Student: Which surface of the target does the binder cover?

Tutor: A patch where helices lie beside a strand and some loops, on a Nitrospira protein containing the C-terminal domain of the microcin J25-processing protein McjB. All the structures and binding outcomes here are computed, not measured.

Student: The target's sequence is MSGLVSKYVTIAQAGATILRVRWLSRRRKLPQVLAILSRAATVTVGSRTRIDDAVYYTDRWLELFPFQARGNCFPRTLALYSIARRAGYPVQFHCGVRRRGSGLDGHAWLTLNGSAFYEMNEDWKSFTVTFSYTV

The starting nanobody, numbered sequentially like the target rather than by an antibody scheme, is EVQLVESGGGLVQPGGSLTLSCAASGFTVSDHIMAWYRQAPGKKRELVAYIFRSGPTSYMKSVKGRFTISRDNAKNSVYLQMNSLRAEDTAVYYCAALRRAYRYEYWGQGTLVTVSS

Modelled complex:
Amino acid sequence: MSGLVSKYVTIAQAGATILRVRWLSRRRKLPQVLAILSRAATVTVGSRTRIDDAVYYTDRWLELFPFQARGNCFPRTLALYSIARRAGYPVQFHCGVRRRGSGLDGHAWLTLNGSAFYEMNEDWKSFTVTFSYTV
Amino acid sequence: EVQLVESGGGLVQPGGSLTLSCAASGFTVSDHIMAWYRQAPGKKRELVAYIFRSGPTSYMKSVKGRFTISRDNAKNSVYLQMNSLRAEDTAVYYCAALRRAYRYEYWGQGTLVTVSS
């Protein structure tokens, strides 16, 4: 597949994945969503360059079409979970809470082999894990 | 031995420009996600910009349009061009490398940028 065709396929797949995870999240509880996204996993580890591109285009889609007023971290994290599992990366999903004034902040992130997966902001370290999905 | 050495920091007036450099040795910058972080006095270290292995870049909202991260593979170096500097950009700036998308494995010592009249 030529480089240009592969680029546009990656853009379209990132957009479709975001829409799919938002649709699933409205209809299913989080553990069920993650189980569904895990079924598409492959045993073949994909190119790191293709994962970089998928992450980049996912973030660009979410910048153009913010689906929630207060953030995109759950849709982003679920989309990256789907993309990474399809590419053969056995990422783990986490979410947690952090104290913020009189309330709580929520955040979700991925790890691979115990280390953050495309979490460039170190802010995830300040959250207390309340749920993890492995398998 | 792996090293990241930042340089180019200094004192600059508001609205001015600086170029930070990060010279890497012991590894190839194009095989890593390279990033710039900053830490102002009394604040948490925060991400400024990063560049993916394949070349695309990303920025924090507060610096987008003003800062540009770039990479020179021949010199094994990463740069941060900072334009339209503001007082809130005053911080120690750190270069970092993310190995195999796991964690930040290598950090520089930092270079101080002071934006003051």
């Amino acid at each position: 597949m030529s480089g240009l065709v592969s680029k546009y396929v990656t853009i379209a797949q990132a957009g479709a994945t975001i829409l799919r995870v938002r649709w699933l999240s409205r209809r299913r509880k989080l553990p069920q969503v993650l189980a569904i996204l895990s079924r598409a996993a492959t045993v073949t580890v994909g190119s790191r360059t293709r994962i970089d591109d998928a992450v980049y285009y996912t973030d660009r889609w979410l910048e153009l079409f913010p689906f929630q007023a207060r953030g995109n971290c759950f849709p982003r994290t679920l989309a990256l979970y789907s993309i990474a599992r399809r590419a053969g990366y056995p990422v783990q999903f986490h979410c947690g809470v952090r104290r913020r004034g009189s309330g709580l902040d929520g955040h979700a992130w991925l790890t691979l082999n115990g280390s953050a997966f495309y979490e460039m902001n170190e802010d995830w370290k300040s959250f207390t894990v309340t749920f993890s999905y492995t398998v | 031995e792996v090293q990241l050495v930042e340089s180019g920091g200094g004192l600059v007036q508001p609205g001015g420009s600086l170029t930070l450099s990060c010279a890497a040795s012991g590894f190839t910058v194009s095989d890593h996600i390279m990033a710039w972080y900053r830490q102002a006095p009394g604040k948490k270290r925060e991400l400024v910009a990063y560049i993916f292995r394949s070349g695309p870049t990303s920025y924090m909202k507060s610096v987008k349009g003003r800062f540009t991260i770039s990479r020179d593979n021949a010199k094994n170096s990463v740069y941060l061009q900072m334009n339209s500097l503001r007082a809130e950009d005053t911080a120690v700036y750190y270069c970092a490398a993310l190995r195999r998308a796991y964690r930040y494995e290598y950090w520089g010592q930092g270079t101080l940028v002071t934006v003051s009249s």

What does R99E do in the binder's CDR3 loop?

Tutor: The start has no reliable pose, so Arg99's contacts are unknown. The variant ranks higher and becomes the running best. Glu99 has no consistent partner on the target, so contacts don't explain the gain.

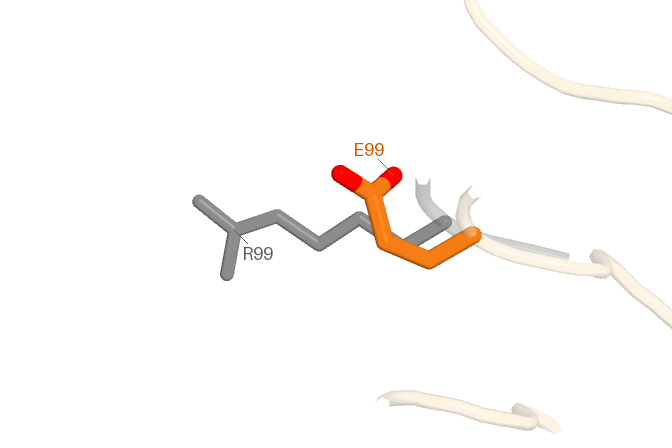
R99E, with the old side chain gray and the new one orange; target residues, blue in close-ups, are too distant to appear here. The close-ups each come from a single predicted structure, whose polar contacts are dashed; some don't hold up in repeat predictions, and the text doesn't count them.

Student: In CDR2, Tyr50 rests against the target's Met120. What about Y50I?

Tutor: It ranks lower, and the binder can't be placed with confidence. Isoleucine may lack the broad face that the ring offers methionine. Tyr50 stays.

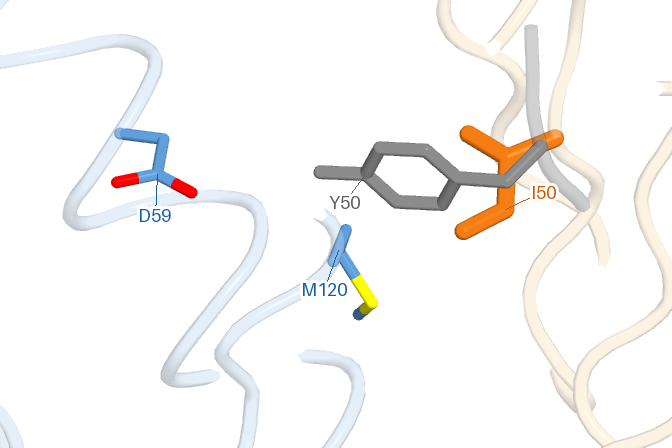
Y50I, with target residues Asp59 and Met120.

Student: Phe52, also in CDR2, touches the target's Asp52, Val55, Tyr56 and Tyr118. How does F52I fare?

Tutor: It is predicted to boost binding greatly and is carried forward. Ile52 keeps only Asp52 and Tyr56, but the binder's Ile33 and Arg53 leave target Met120 and Tyr118 for Asp52, and its Thr57 gains a backbone hydrogen bond to Tyr56. A compact, beta-branched side chain may let the loop settle against the helix.

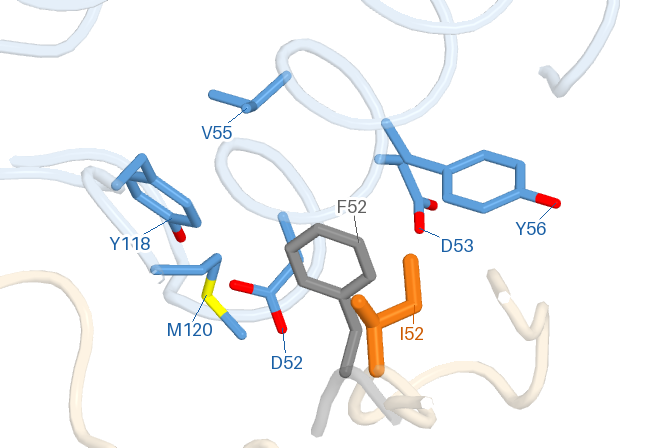
F52I, with target residues Asp52, Val55, Tyr56 and Tyr118.

Student: And T57I, at the threonine making that bond?

Tutor: The ranking hardly moves, so Thr57 stays. The bond persists, presumably because it needs only the backbone, and the binder's framework residue Tyr37 now meets target Met120.

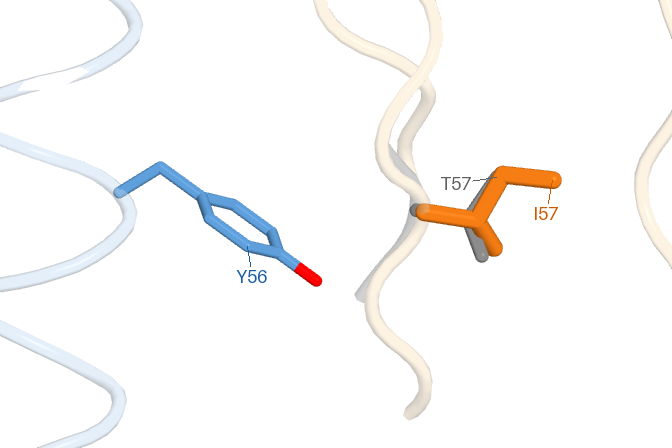
T57I beside the target's Tyr56.

Student: In CDR3, Arg100 touches the target's Ile51, Tyr118 and like-charged Arg48, and hydrogen-bonds to its Tyr89. What does R100I change?

Tutor: The modelled interaction is about as strong, and Arg100 remains. Ile100 touches only Arg48, so relief from repulsion may offset the lost contacts.

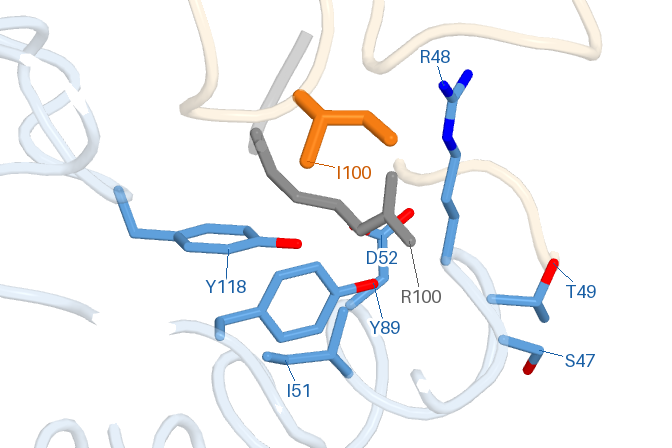
R100I, with target residues Arg48, Ile51, Tyr89 and Tyr118.

Student: Further along CDR3, Ala101 grazes target Leu112, and Arg103 skims target Ser115 and Ala116. What about A101I with R103S?

Tutor: The calculation favors the pair, which joins the running best. Ile101 nestles among the target's Arg48, Ile51, Tyr89, Phe117 and Tyr118, while Ser103 lies against Ser115 and hydrogen-bonds to Ala116's backbone. The binder's Arg100 also leaves Arg48 and reaches Met120. Filling a largely hydrophobic hollow probably helps, though neither substitution is tested alone.

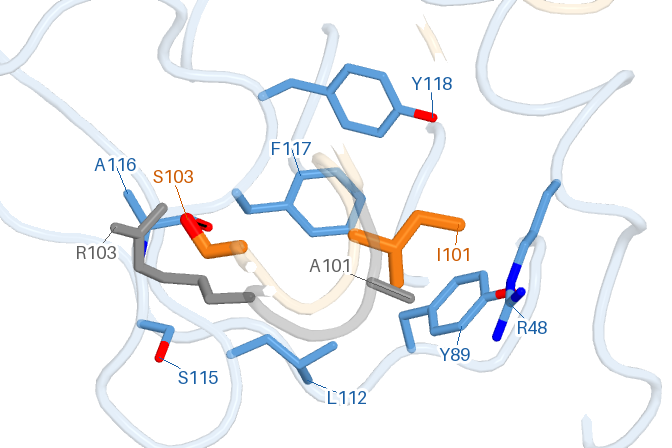
A101I and R103S, with target residues Arg48, Tyr89 and Ser115 through Tyr118.

Student: The binder's Arg53 forms a salt bridge with target Asp52 and lies near target Arg48, which now pairs with the binder's Glu99. What follows from R53W plus E99Q?

Tutor: The variant ranks far lower and has no dependable pose. Neither new residue can form a salt bridge, and tryptophan may crowd the site, but these effects can't be separated.

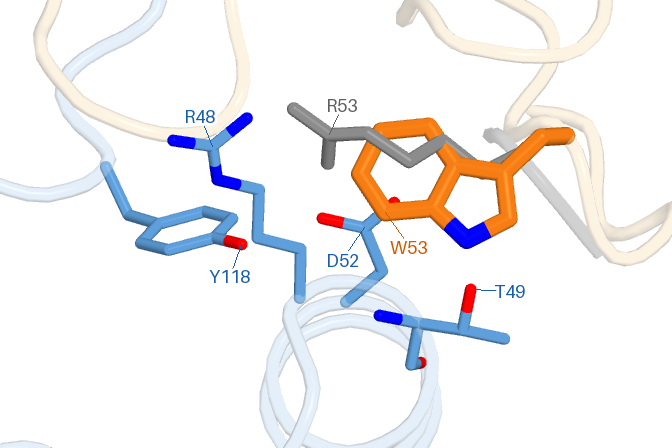
R53W laid onto the earlier design's pose, near target residues Arg48 and Asp52.

Student: Back at Ser103, with its bond to the target's Ala116 backbone, what does S103T do?

Tutor: It ranks about level, so serine stays. Threonine loses the Ser115 contact but also has a hydroxyl, and the bond survives.

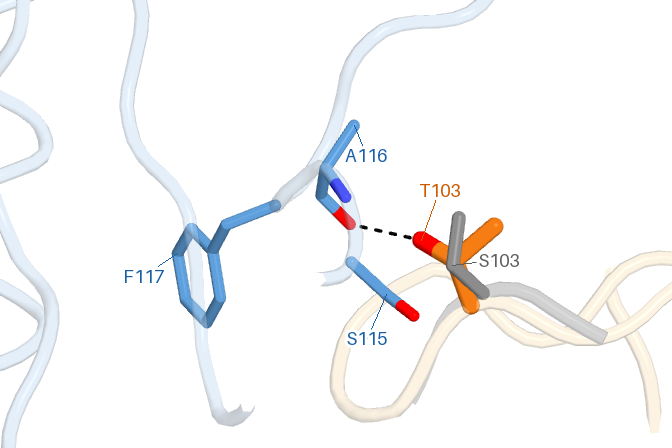
S103T, with target residues Ser115, Ala116 and Phe117.

Student: And S103G, which removes that bonding side chain?

Tutor: Predicted binding is essentially unchanged, and the running best stands. Glycine only brushes Ser115 and Ala116, and the binder's Ile101 loses target Ile51. The hydrogen bond apparently contributes little.

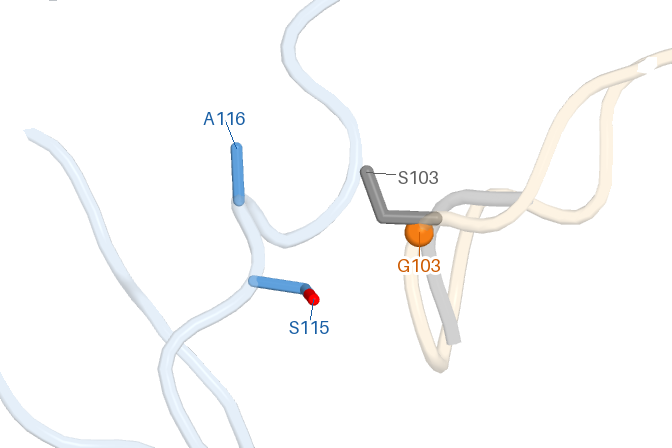
S103G beside the target's Ser115 and Ala116.

Student: Arg100 now pairs backbone to backbone with target Tyr118, touches Met120 and bonds to Glu119's backbone. What if R100D comes with S103N, beside target Ala116?

Tutor: The modelled interaction gets much weaker. Asp100 contacts Phe117 and Tyr118, Asn103 scarcely reaches the strand, and the binder's Tyr37, Leu47 and Leu98 all lose Met120. Since position 103 tolerates other changes, I suspect the negative charge near Glu119, though that isn't isolated.

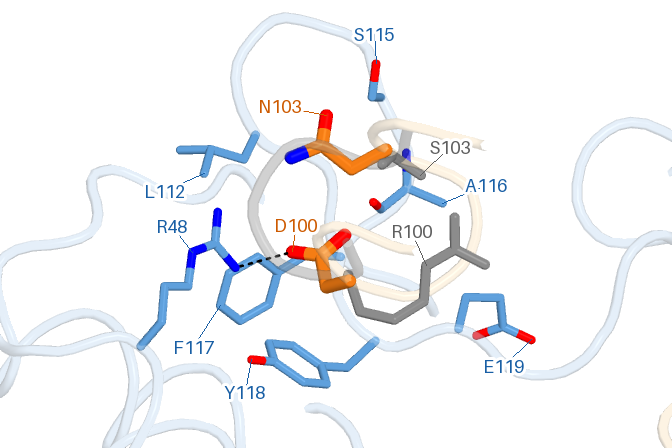
R100D and S103N, with target residues Ser115 through Glu119.

Student: Ile33 in CDR1 leans on target Asp52, and Ser58 in CDR2 hydrogen-bonds to target Arg60. How about I33T with S58D?

Tutor: The calculation strongly disfavors them. Thr33 makes only glancing contact with Asp52 and Met120. Asp58 gains a salt bridge to Arg60 but sits near the target's Glu63. Lost packing, repulsion or both could outweigh the bridge.

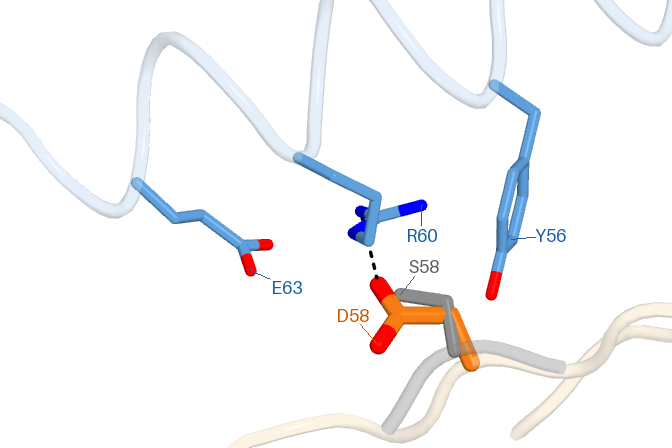
S58D, with target residues Tyr56, Arg60 and Glu63.

Student: Ile52 sits against target Asp52 and Tyr56, and Arg53 pairs with that aspartate. What do I52K and R53N do?

Tutor: They are predicted to diminish binding sharply, and no clear pose emerges. Burying lysine's charge may be costly, and asparagine gives up the salt bridge, but their shares are unknown.

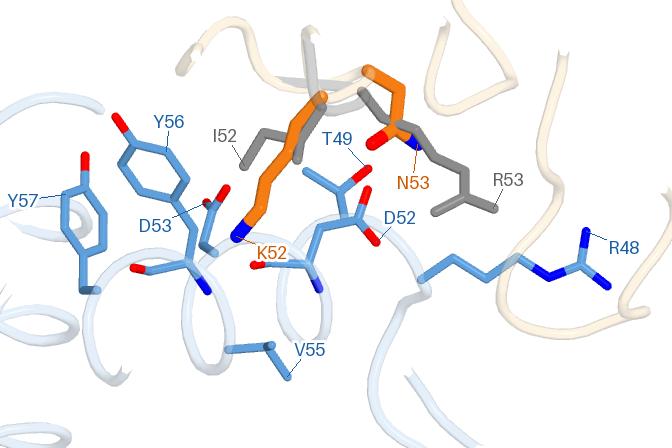
I52K and R53N laid onto the earlier design's pose, near target residues Asp52, Asp53 and Tyr56.

Student: Suppose Arg53, with that same bridge, changes through R53H, alongside P56M at a CDR2 proline touching target Tyr56?

Tutor: That ranks about the same and isn't kept. His53 touches target Thr49, and Met56 spans target Tyr56 and Tyr57. The salt bridges from binder positions 53 and 99 disappear, while the binder's Asp31 gains a backbone hydrogen bond to Arg48. Either the bridges are dispensable or the new contacts compensate.

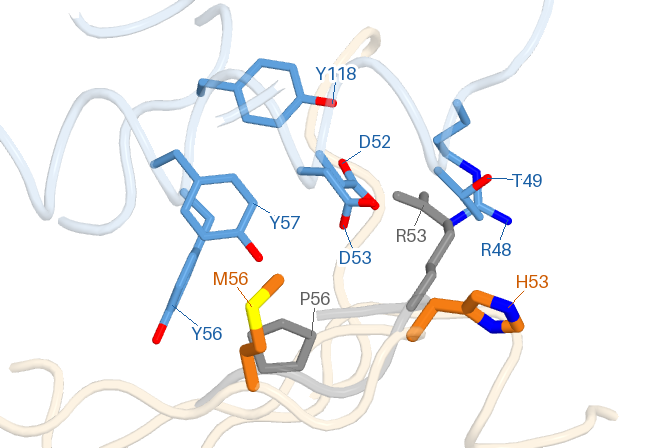
R53H and P56M, with target residues Thr49, Asp52, Tyr56 and Tyr57.

Student: What about R100Y, where arginine lies along the target's Tyr118 to Met120?

Tutor: It ranks far lower. The binder adopts another pose, with Tyr100 against target Leu30, Pro31 and Phe131. A rigid, bulky ring may not fit where flexible arginine does.

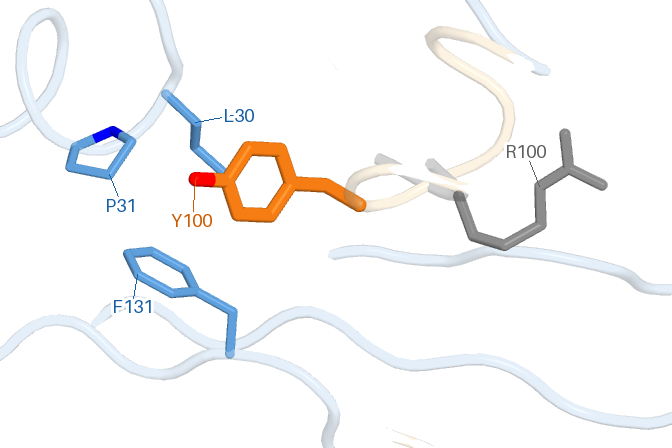
R100Y, with the old binder laid onto the new pose beside target residues Leu30, Pro31 and Phe131.

Student: In CDR2, Ser54 hydrogen-bonds to target Asp53, and Pro56 rests on target Tyr56. How do S54K and P56I fare?

Tutor: Predicted binding drops steeply, leaving the pose uncertain. Losing serine's hydrogen bond or reshaping the loop could be responsible, although the variant with Met56 suggests proline itself isn't essential.

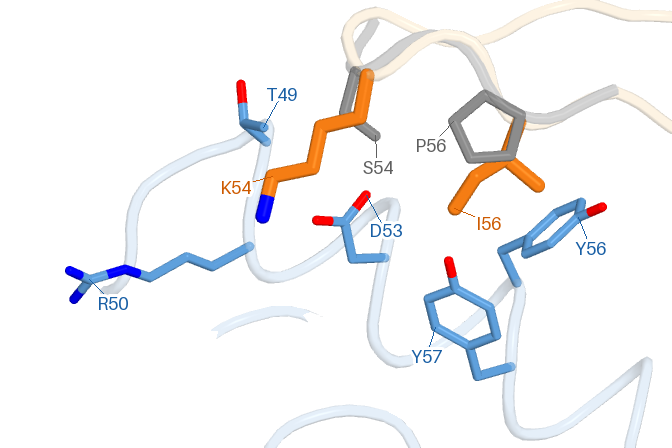
S54K and P56I laid onto the earlier design's pose, near target residues Asp53 and Tyr56.

Student: Ile52 meets target Asp52 and Tyr56, and Ile101 fills the hollow by target Tyr89 and Phe117. What happens with I52L and I101L?

Tutor: The modelled interaction becomes far weaker. The pose shifts: Leu52 touches Asp53 and Tyr56, while Leu101 keeps only Tyr118 from the hollow and makes a backbone hydrogen bond to Asp52. The binder's Tyr37, Leu47 and Tyr50 lose Met120 as its Tyr102 moves there. Leucine is as large as isoleucine, so branching probably matters at one or both sites.

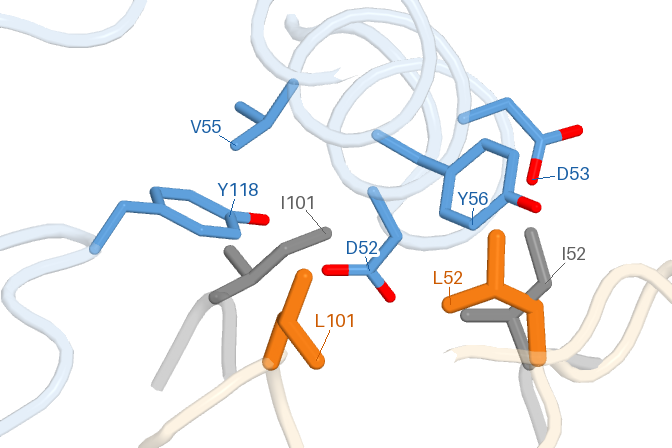
I52L and I101L, with the old binder laid onto the new pose beside target residues Asp52, Tyr56 and Tyr118.

Student: Returning to Arg100 and its contacts with target Tyr118, Glu119 and Met120, what does R100S do?

Tutor: The calculation shows no clear preference, so arginine stays. Ser100 lies against target Phe117 and Tyr118 and hydrogen-bonds to the latter's backbone. Nearby, the binder's Ile101 loses Ile51 and Tyr118, its Ile33 picks up Tyr118, and its Tyr102 trades Leu112 for Arg48. Arginine's length and charge seem unnecessary when a small, neutral residue can still bond to this stretch of backbone.

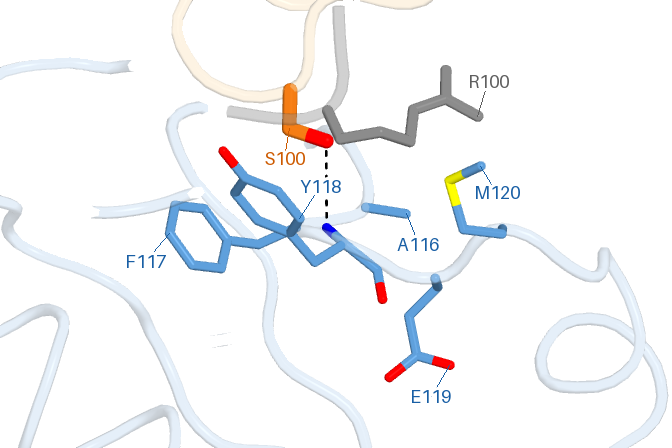
R100S, with target residues Ala116 through Met120.

Student: And I52R alone, at the isoleucine touching target Asp52 and Tyr56?

Tutor: It is heavily disfavored by the calculation. Arg52 forms a salt bridge with target Asp53 and still touches Tyr56, but the binder's Pro56 and Thr57 both lose that tyrosine. The long side chain seems to pry the loop off the helix.

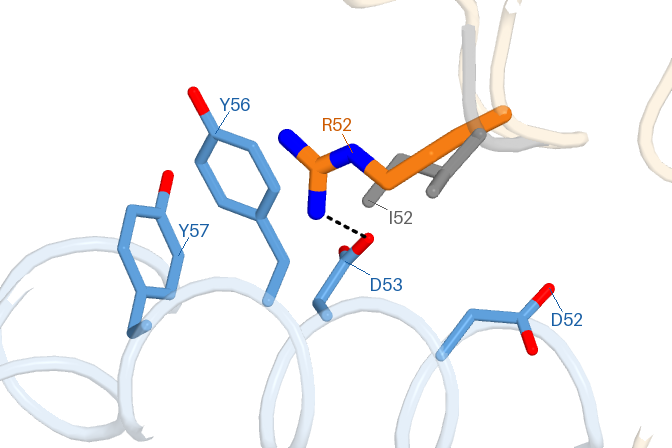
I52R, with target residues Asp52, Asp53, Tyr56 and Tyr57.

Student: Which variant is the best overall?

Tutor: The one carrying R99E, F52I, A101I and R103S. It ranks far higher than the start, and its interface is predicted with confidence. Its sequence is EVQLVESGGGLVQPGGSLTLSCAASGFTVSDHIMAWYRQAPGKKRELVAYIIRSGPTSYMKSVKGRFTISRDNAKNSVYLQMNSLRAEDTAVYYCAALERIYSYEYWGQGTLVTVSS

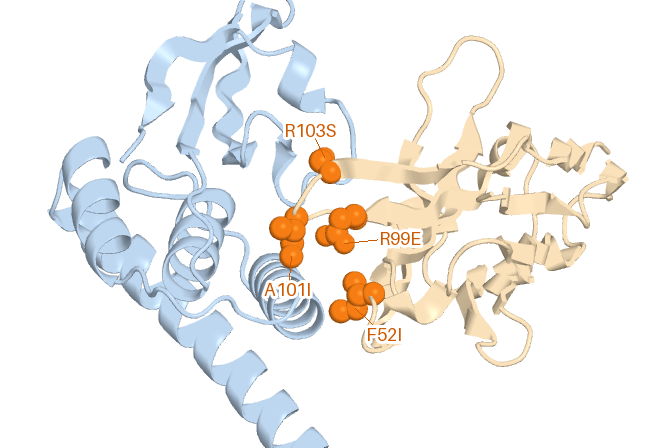
The whole final complex, with the target pale blue, the binder pale orange and the side chains that differ from the start as orange spheres.

Student: So what does this target want from a binder?

Tutor: The predictions favor compact, beta-branched hydrophobic side chains at two binder positions. Ile52 sits against the target helix at Asp52 and Tyr56, and has the clearest support, since that substitution alone gives a large predicted gain. Ile101 fills the hollow lined by target Ile51, Tyr89, Phe117 and Tyr118, though it is only ever changed together with another residue. A third anchor is the target's Met120, surrounded by the binder's Tyr37, Leu47, Tyr50 and Leu98, and there the ring at position 50 is favored over isoleucine.

Around that core, the calculation prefers glutamate to arginine at binder position 99, which ends up near target Arg48. The small, polar Ser54 and Ser58 supply hydrogen bonds to target Asp53 and Arg60. Other binder positions allow more freedom: 57 takes threonine or isoleucine, 100 takes arginine or serine, and 103 takes serine, threonine or glycine.

The predictions argue against a long, charged side chain at 52 and against a bulky ring at 52 or 100. Paired substitutions also cast doubt on aspartate at 58 or 100, tryptophan at 53, lysine at 54 and leucine at 52 or 101. A new salt bridge is no guarantee either, since the variants that gain one at 52 or 58 rank far lower. On this surface, the predictions favor a close fit over added charge.